# Nanobody interface with an Actinocatenispora SPOR domain-containing protein

A tyrosine on one of the target's strands stands out in this site, with the starting nanobody's CDR3 gathered around its ring. The target is a SPOR domain-containing protein from Actinocatenispora, possibly just one domain of it.

Target sequence: MTVVRGWWNGQDDPVRRQQVVIHERSGRWRVDHLGPRESYEYVSCADPRQADAEAARFLARGTGWRPLT

Starting nanobody: QVQLQESGGGLVQAGGSLRLSCAVSGSIFEIVPMGWYRQAPGKQREFVASIYGDLMPFYRDSVKGRFTISRDNAKNTVYLQMNSLKPEDTAVYYCNALIFLPDRPDEANYYWGQGTQVTVSS

Predicted starting complex, target first:
């Protein structure tokens, strides 16, 4: 899986740390929401527009998002 | 049964280097990120570095430029090269991974290693 874009919430502790990551493999798209407290959710997407929309939904649940780079 | 095992910790003088390894054993469908956390006495466990897929490393600011995370997907192993070590890097270092197992390929969970001690003396 190749990371296309990602964000994190600026938190270093595992209880509060969150990440949202868009990645793609062979035309298949997935958006991962990592954290808090080691929770994990994902949405499989048909295309990059759906991936962007699902990432935005995850990002709307939190604040303080910074790009992963 | 999936297990993560760290190795490579030890005692080193300030300015020195160590290389940590973490190998995942067991039957795996997919490993999403692998990463390193650390916990010093009396402090909360904190994020150090992670690597997503093959090539997307990410670091906490205080280790950027000194630590390098890498991953060998053929061996399901993650490495942390730690250079220019400082006494404040002293901690137990834990690896973790978010893993899909073959019998539940639509559900992933975090797995943690037991930790390896890193001690940096002045």
């Amino acid at each position: 899986m190749t990371v296309v874009r990602g964000w994190w919430n600026g938190q270093d502790d595992p209880v509060r740390r969150q990440q949202v990551v868009i990645h793609e493999r062979s035309g298949r798209w997935r958006v991962d929401h990592l954290g808090p407290r080691e929770s994990y959710e994902y949405v499989s997407c048909a295309d990059p527009r759906q991936a962007d929309a699902e990432a935005a939904r995850f990002l709307a649940r939190g604040t303080g998002w910074r790009p992963l780079t | 049964q999936v297990q993560l095992q760290e190795s490579g910790g030890g005692l080193v003088q300030a300015g020195g280097s160590l290389r940590l390894s973490c190998a995942v054993s067991g039957s795996i469908f997919e490993i999403v990120p692998m990463g390193w956390y650390r916990q010093a006495p009396g402090k909360q466990r904190e994020f150090v570095a992670s690597i997503y897929g093959d090539l997307m490393p990410f670091y906490r600011d205080s280790v950027k430029g000194r630590f390098t995370i890498s991953r060998d997907n053929a061996k399901n192993t993650v490495y942390l090269q730690m250079n220019s070590l400082k006494p404040e890097d002293t901690a137990v270092y834990y690896c973790n991974a978010l893993i899909f197992l073959p019998d539940r390929p639509d559900e992933a969970n975090y797995y943690w290693g037991q930790g390896t001690q890193v001690t940096v003396s002045s």

That tyrosine is Y40. Numbering runs sequentially along each chain, without an antibody scheme. All structures and binding changes here come from computer predictions, not measurements. Each step is compared with the parent sequence, the best design up to that point.

## CDR1 and the aromatic contacts

Step 1 is E30R in CDR1, where the binder's glutamate forms a salt bridge with target R30. Judged against the parent sequence, it confers greatly diminished predicted binding and is dropped. The variant cannot be placed with confidence. Turning an attractive charge pair into two neighbouring positive charges is the likely cause.

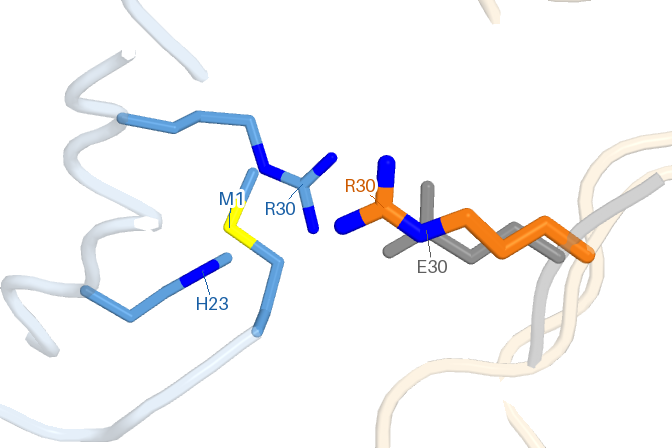
E30R overlaid on the parent's pose near target M1, H23 and R30, with the old side chain gray, the new one orange and target residues blue. Dashes in these pictures mark polar contacts in a single prediction; some don't hold up in repeat predictions, and the text doesn't count them.

Step 2 is F58W+L98V+F100Y. Binder F58 rests against target W8, R17 and L68, while L98 meets target Y40, and F100 meets both Y40 and Y42. With these substitutions, we see looser modelled binding, so the parent stays. No reliable pose emerges. A larger ring, a shorter aliphatic chain or an added hydroxyl could each upset the fit, and their effects cannot be separated.

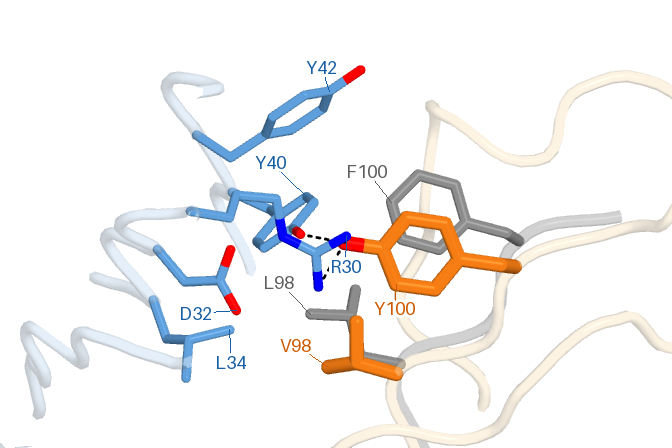
F100Y and L98V beside target R30, L34, Y40 and Y42.

Step 3 is S50R+F100L+A108L. Binder S50 only grazes target Q19, F100 lies against target Y40 and Y42, and A108 also touches Y40. The call is that predicted binding is sharply down, and the set is discarded. The binding mode is uncertain. Two small residues become bulky while an aromatic ring disappears, so crowding and lost ring contacts are both plausible.

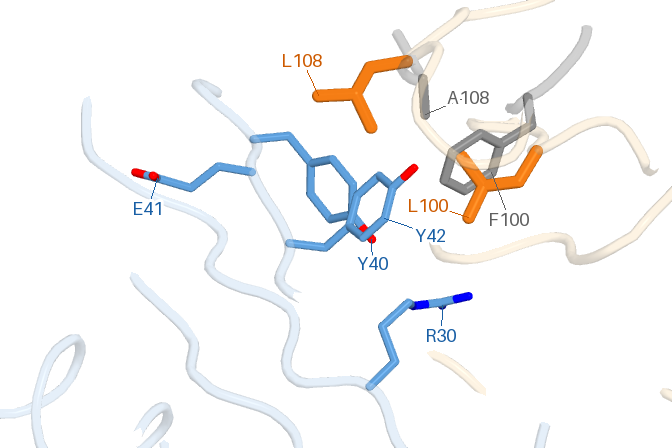
F100L and A108L near target R30, Y40 and Y42.

Step 4 is F58Y+Y110R. Binder F58 contacts target W8, R17 and L68, and Y110 leans on target E38. In this model, the pair appears to leave the binder worse at binding, and neither is kept. R110 gains a salt bridge with E38, but Y58 loses W8. Elsewhere, binder W112 loses its hydrogen bond to E38, Y52 leaves target V3, and R60 stops packing against target D12. These losses may outweigh the new charge pair.

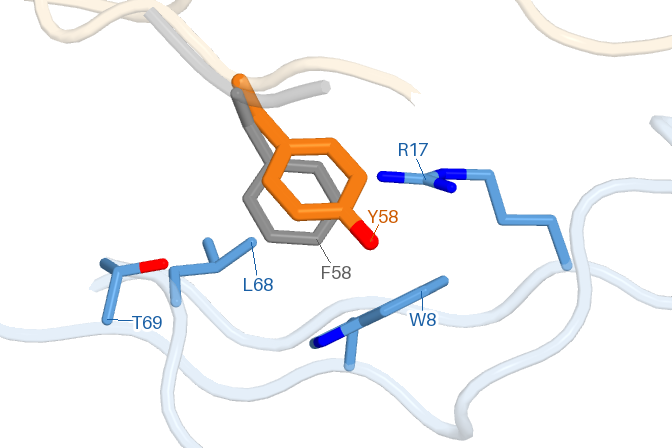
F58Y among target W8, R17, L68 and T69.

## CDR2 and the strand surface

Step 5 is Y52K. The binder's tyrosine covers target V3, V21, H23 and L34 and hydrogen bonds to target D32. The variant's predicted affinity sinks far below the parent's, and Y52 stays. There is no trustworthy pose to inspect. Lysine could in principle pair with D32, but burying its charge on this largely nonpolar patch probably costs too much.

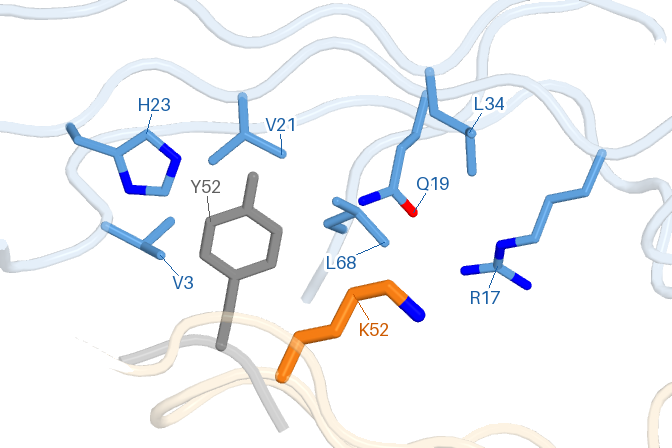
Y52K near target V3, V21, H23 and L34.

Step 6, Y52V, replaces the same tyrosine with a small branched side chain. If you make this substitution, computed binding goes down steeply, so it too is dropped. The model again settles on no clear arrangement. Valine is nonpolar but probably too short to span the patch from target V21 to L34.

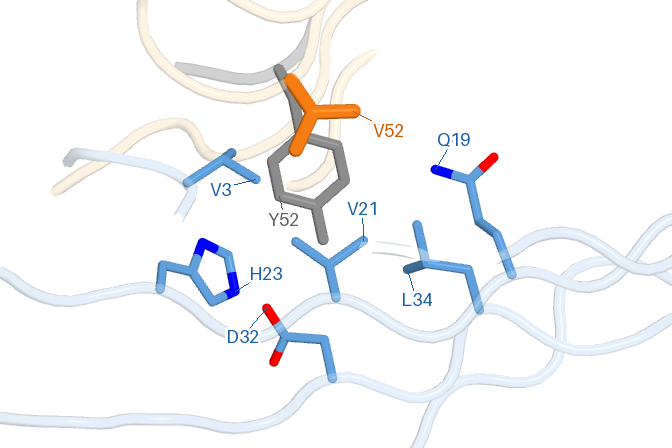
Y52V facing target V21, H23, D32 and L34.

Step 7 is M56R+D106T. Binder M56 touches target V3 and T69, and D106 in CDR3 makes a backbone hydrogen bond to target Y42. Against the parent, the pair confers improved predicted binding and is carried forward.

The pose shifts, bringing R56 against target W8, while T106 keeps the backbone bond. Binder L55 takes over target V3, and E30 reaches target M1. Binder F47 gives up target D12 and replaces Y37 against target P14. Arginine's flat end suits a tryptophan ring, which may help, but neither substitution can be credited alone.

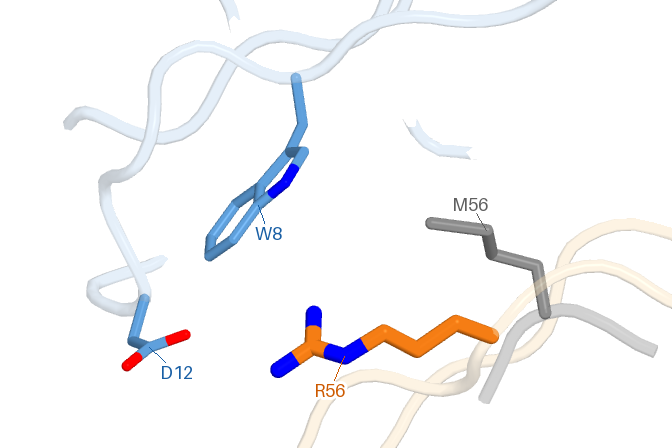
M56R near target W8 and D12, with the old binder overlaid on the new pose.

Step 8 is R56N, which replaces the arginine lying against target W8. On introducing it, we see much looser predicted binding, and R56 is retained. The variant's placement is unreliable. Asparagine is shorter and uncharged, so it probably cannot reproduce arginine's contact with the ring.

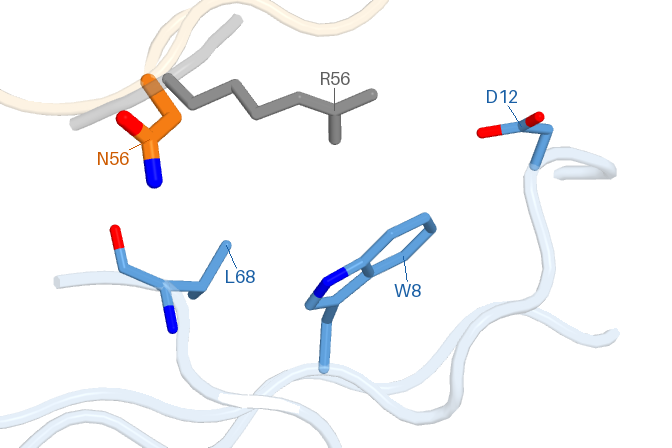
R56N near target W8, D12 and L68, overlaid on the parent's pose.

## CDR3 and the flanking contacts

Step 9 is E107Y+Y110N. Binder E107 just brushes target Y42, and Y110 rests against target E38. The prediction here is that binding is far down, so the parent stands. No dependable complex is produced. Losing the broad ring beside E38 may matter, though new bulk at 107 could also disturb the loop.

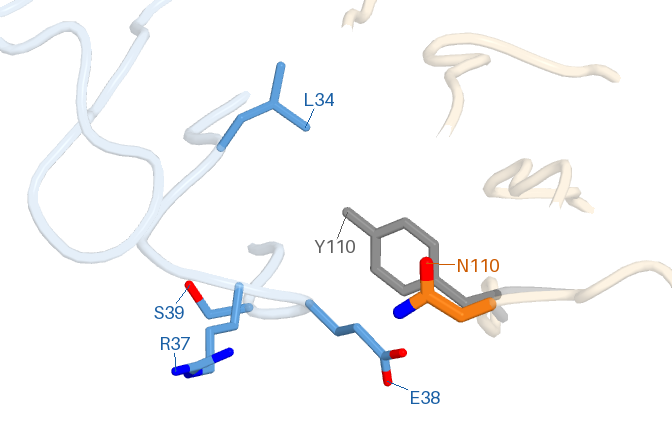
Y110N near target L34, R37 and E38, overlaid on the parent's pose.

Step 10 is F58Y+L98I+T106Y. Binder F58 now contacts target W8, R17 and Q19, L98 meets target Y40, and T106 bonds through its backbone to target Y42. In the model, the set appears to leave the binder much worse at binding, and it is discarded.

I98 keeps Y40, but Y106 turns to target R28, hydrogen bonding and packing there, while binder A108 takes over the bond to Y42. Y58 lies against target P14 and R17, and both it and binder R56 lose W8. The uncovered tryptophan and rearranged loop are plausible causes.

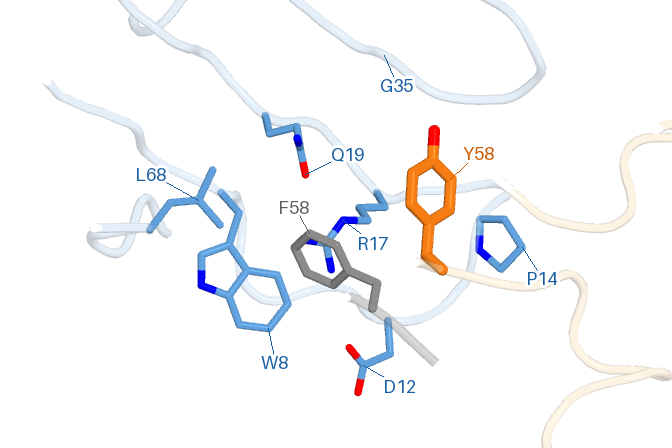
F58Y near target W8, P14, R17 and Q19.

Step 11 is E30H+R56K. Binder E30 touches target M1 and pairs with target R30, while R56 lies on target W8. This variant's modelled affinity falls well below the parent's, and it is not kept. Its pose is unresolved. Histidine removes the negative charge, and lysine remains positive but lacks arginine's flat end. Either could be responsible.

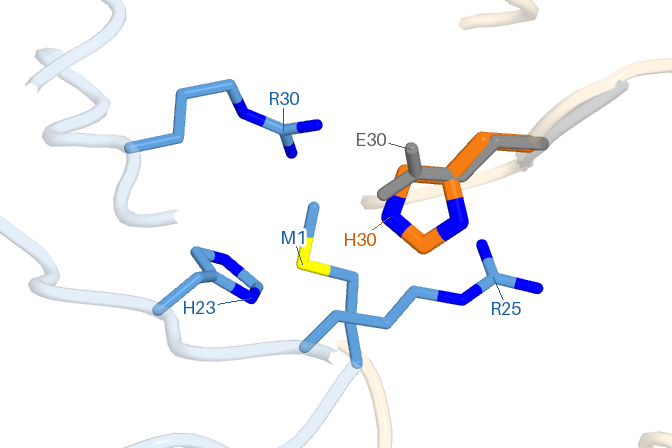
E30H near target M1, H23, R25 and R30, overlaid on the parent's pose.

## The CDR1 and CDR3 loops

Step 12 is P33V in CDR1, where the binder's proline touches target L34. If you make this substitution, predicted binding goes up, and V33 joins the parent sequence. Valine meets the same leucine, so the contacts do not explain the gain. It may fit more snugly or free the backbone from proline's constraint.

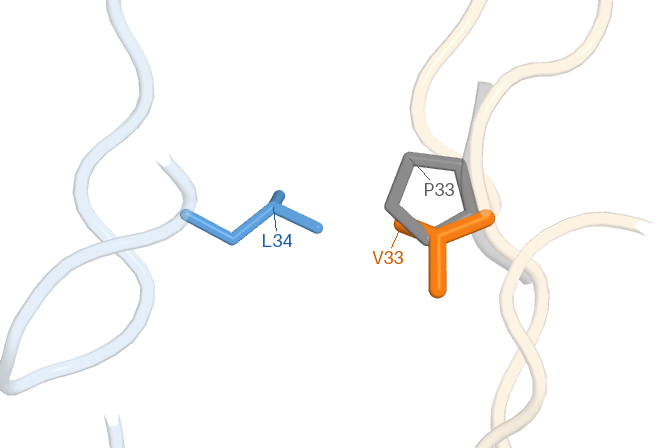
P33V beside target L34.

Step 13 is N109T, at a CDR3 position with no consistent target contact. Judged against the parent, it confers essentially no change in predicted binding, and N109 stays. Threonine makes no lasting contact either, which probably explains why the swap matters so little.

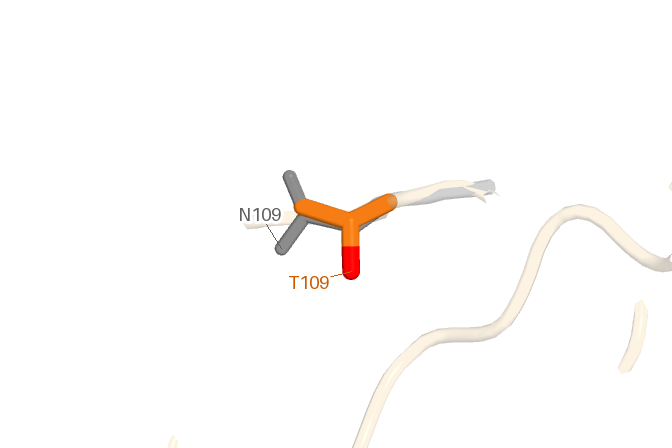
N109T, with no target residue close enough to be drawn.

Step 14 is E30Q, at the binder glutamate that touches target M1 and pairs with target R30. Introducing it gives looser computed binding, so E30 stays. Glutamine keeps M1 and hydrogen bonds to R30, but the salt bridge is gone. Because the two side chains are so alike in shape, this points to the charge itself as useful.

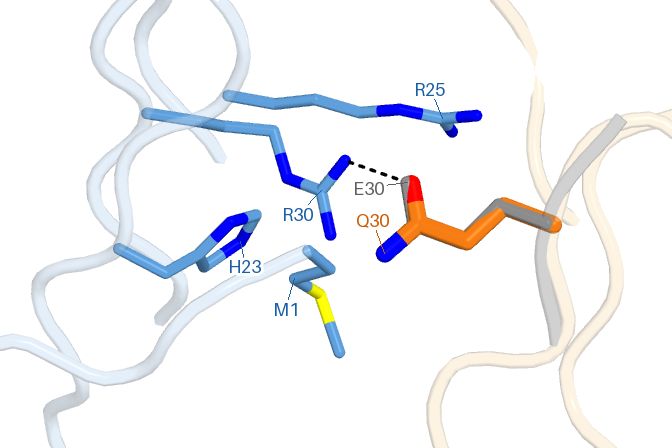
E30Q near target M1, H23, R25 and R30.

Step 15 is E30M+T106Y+Y110W. Besides the salt-bridging E30, it replaces binder T106, bonded through its backbone to target Y42, and Y110, which rests on target E38 and hydrogen bonds to its backbone. The call is that predicted binding is down, and the set is dropped. M30 lies against target M1 and R30, Y106 keeps the backbone bond, and W110 touches E38 without a hydrogen bond. Nonpolar contact apparently fails to replace the lost polar interactions.

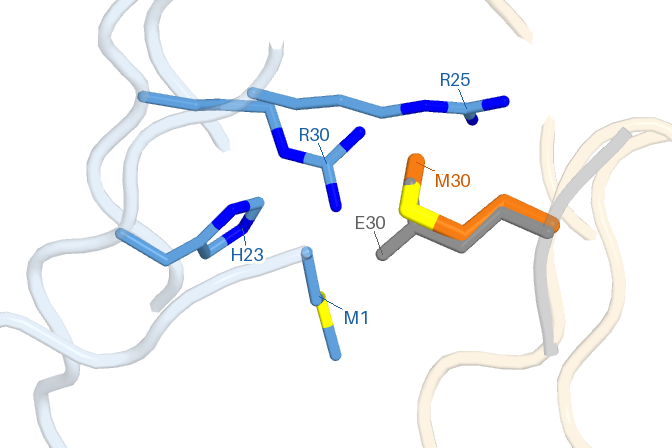
E30M near target M1, H23, R25 and R30.

## CDR2 and neighbouring CDR1

Step 16 is R56L+F58Y. Both binder residues contact target W8, and F58 also meets target R17 and Q19. In this model, the pair appears to leave the binder worse at binding, and the parent is unchanged.

L56 moves to target V3 and L68, while Y58 hydrogen bonds to R17 and Q19 and touches L68. The framework regains earlier contacts with target P14 and D12, but binder Y37 loses a hydrogen bond to target E38, F47 leaves P14, and L55 leaves V3. Neither new residue reaches W8, which may cost more than the new bonds return.

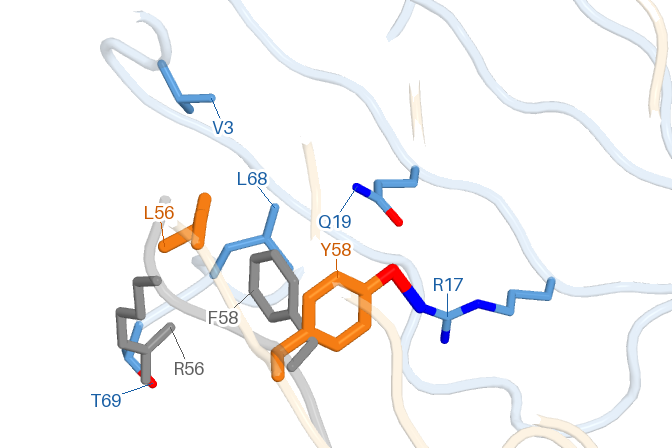
F58Y and R56L near target V3, R17, Q19 and L68, with the old binder overlaid on the new pose.

Step 17 is F29S+E30D+Y52M. Binder F29 skims target R25, and E30 meets target M1 and R30. Binder Y52 contacts target V21, D32 and L34, with a hydrogen bond to D32. The variant's predicted affinity rises above the parent's, and all three substitutions are kept.

S29 remains peripheral, and D30 preserves both the M1 contact and the salt bridge. M52 gives up D32 but covers V21, H23 and L34, while binder V32 gains target Y40. Methionine plausibly offers the reach valine lacks without lysine's charge, though no substitution is isolated here.

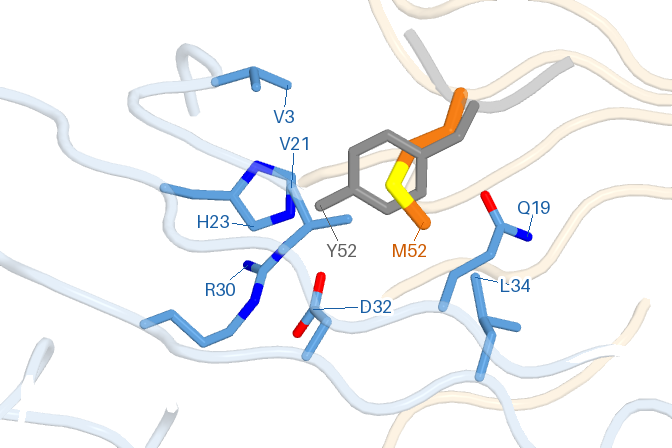
Y52M among target V21, H23, D32 and L34.

## The resulting interface

The best design carries F29S+E30D+P33V+Y52M+M56R+D106T. Its predicted binding is far better than the starting nanobody's, and its interface is modelled with confidence.

Final sequence: QVQLQESGGGLVQAGGSLRLSCAVSGSISDIVVMGWYRQAPGKQREFVASIMGDLRPFYRDSVKGRFTISRDNAKNTVYLQMNSLKPEDTAVYYCNALIFLPDRPTEANYYWGQGTQVTVSS

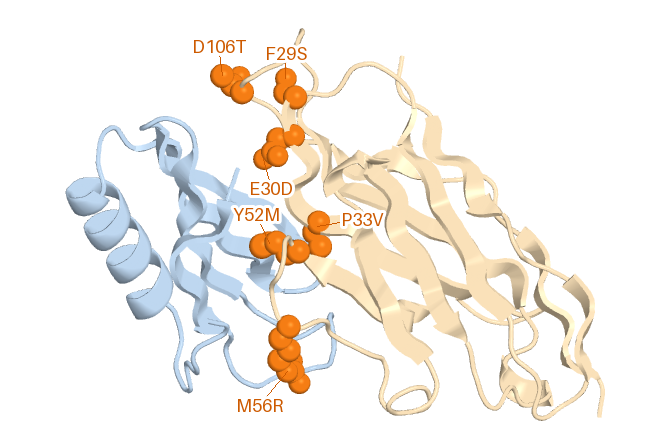
The whole final complex, with the target pale blue, the binder pale orange and side chains that differ from the start as orange spheres.

## What the target wants

The predictions favor an acidic residue at binder position 30, facing target R30. On the nonpolar patch around target V21, H23 and L34, they favor a long or broad uncharged residue at 52, methionine or tyrosine, with valine at 33 beside L34. Near target W8, they favor arginine at 56 and phenylalanine at 58.

Around target Y40 and Y42, the best design keeps L98, F100, a small A108 and a backbone hydrogen bond from 106. Its Y110 bonds to the backbone of target E38. These positions were changed only in combinations, so their individual preferences are less certain.

The predictions disfavor a neutral or positive residue at 30, lysine or valine at 52, and asparagine at 56. They also caution against adding a hydrogen bond or salt bridge at the expense of contact with target W8.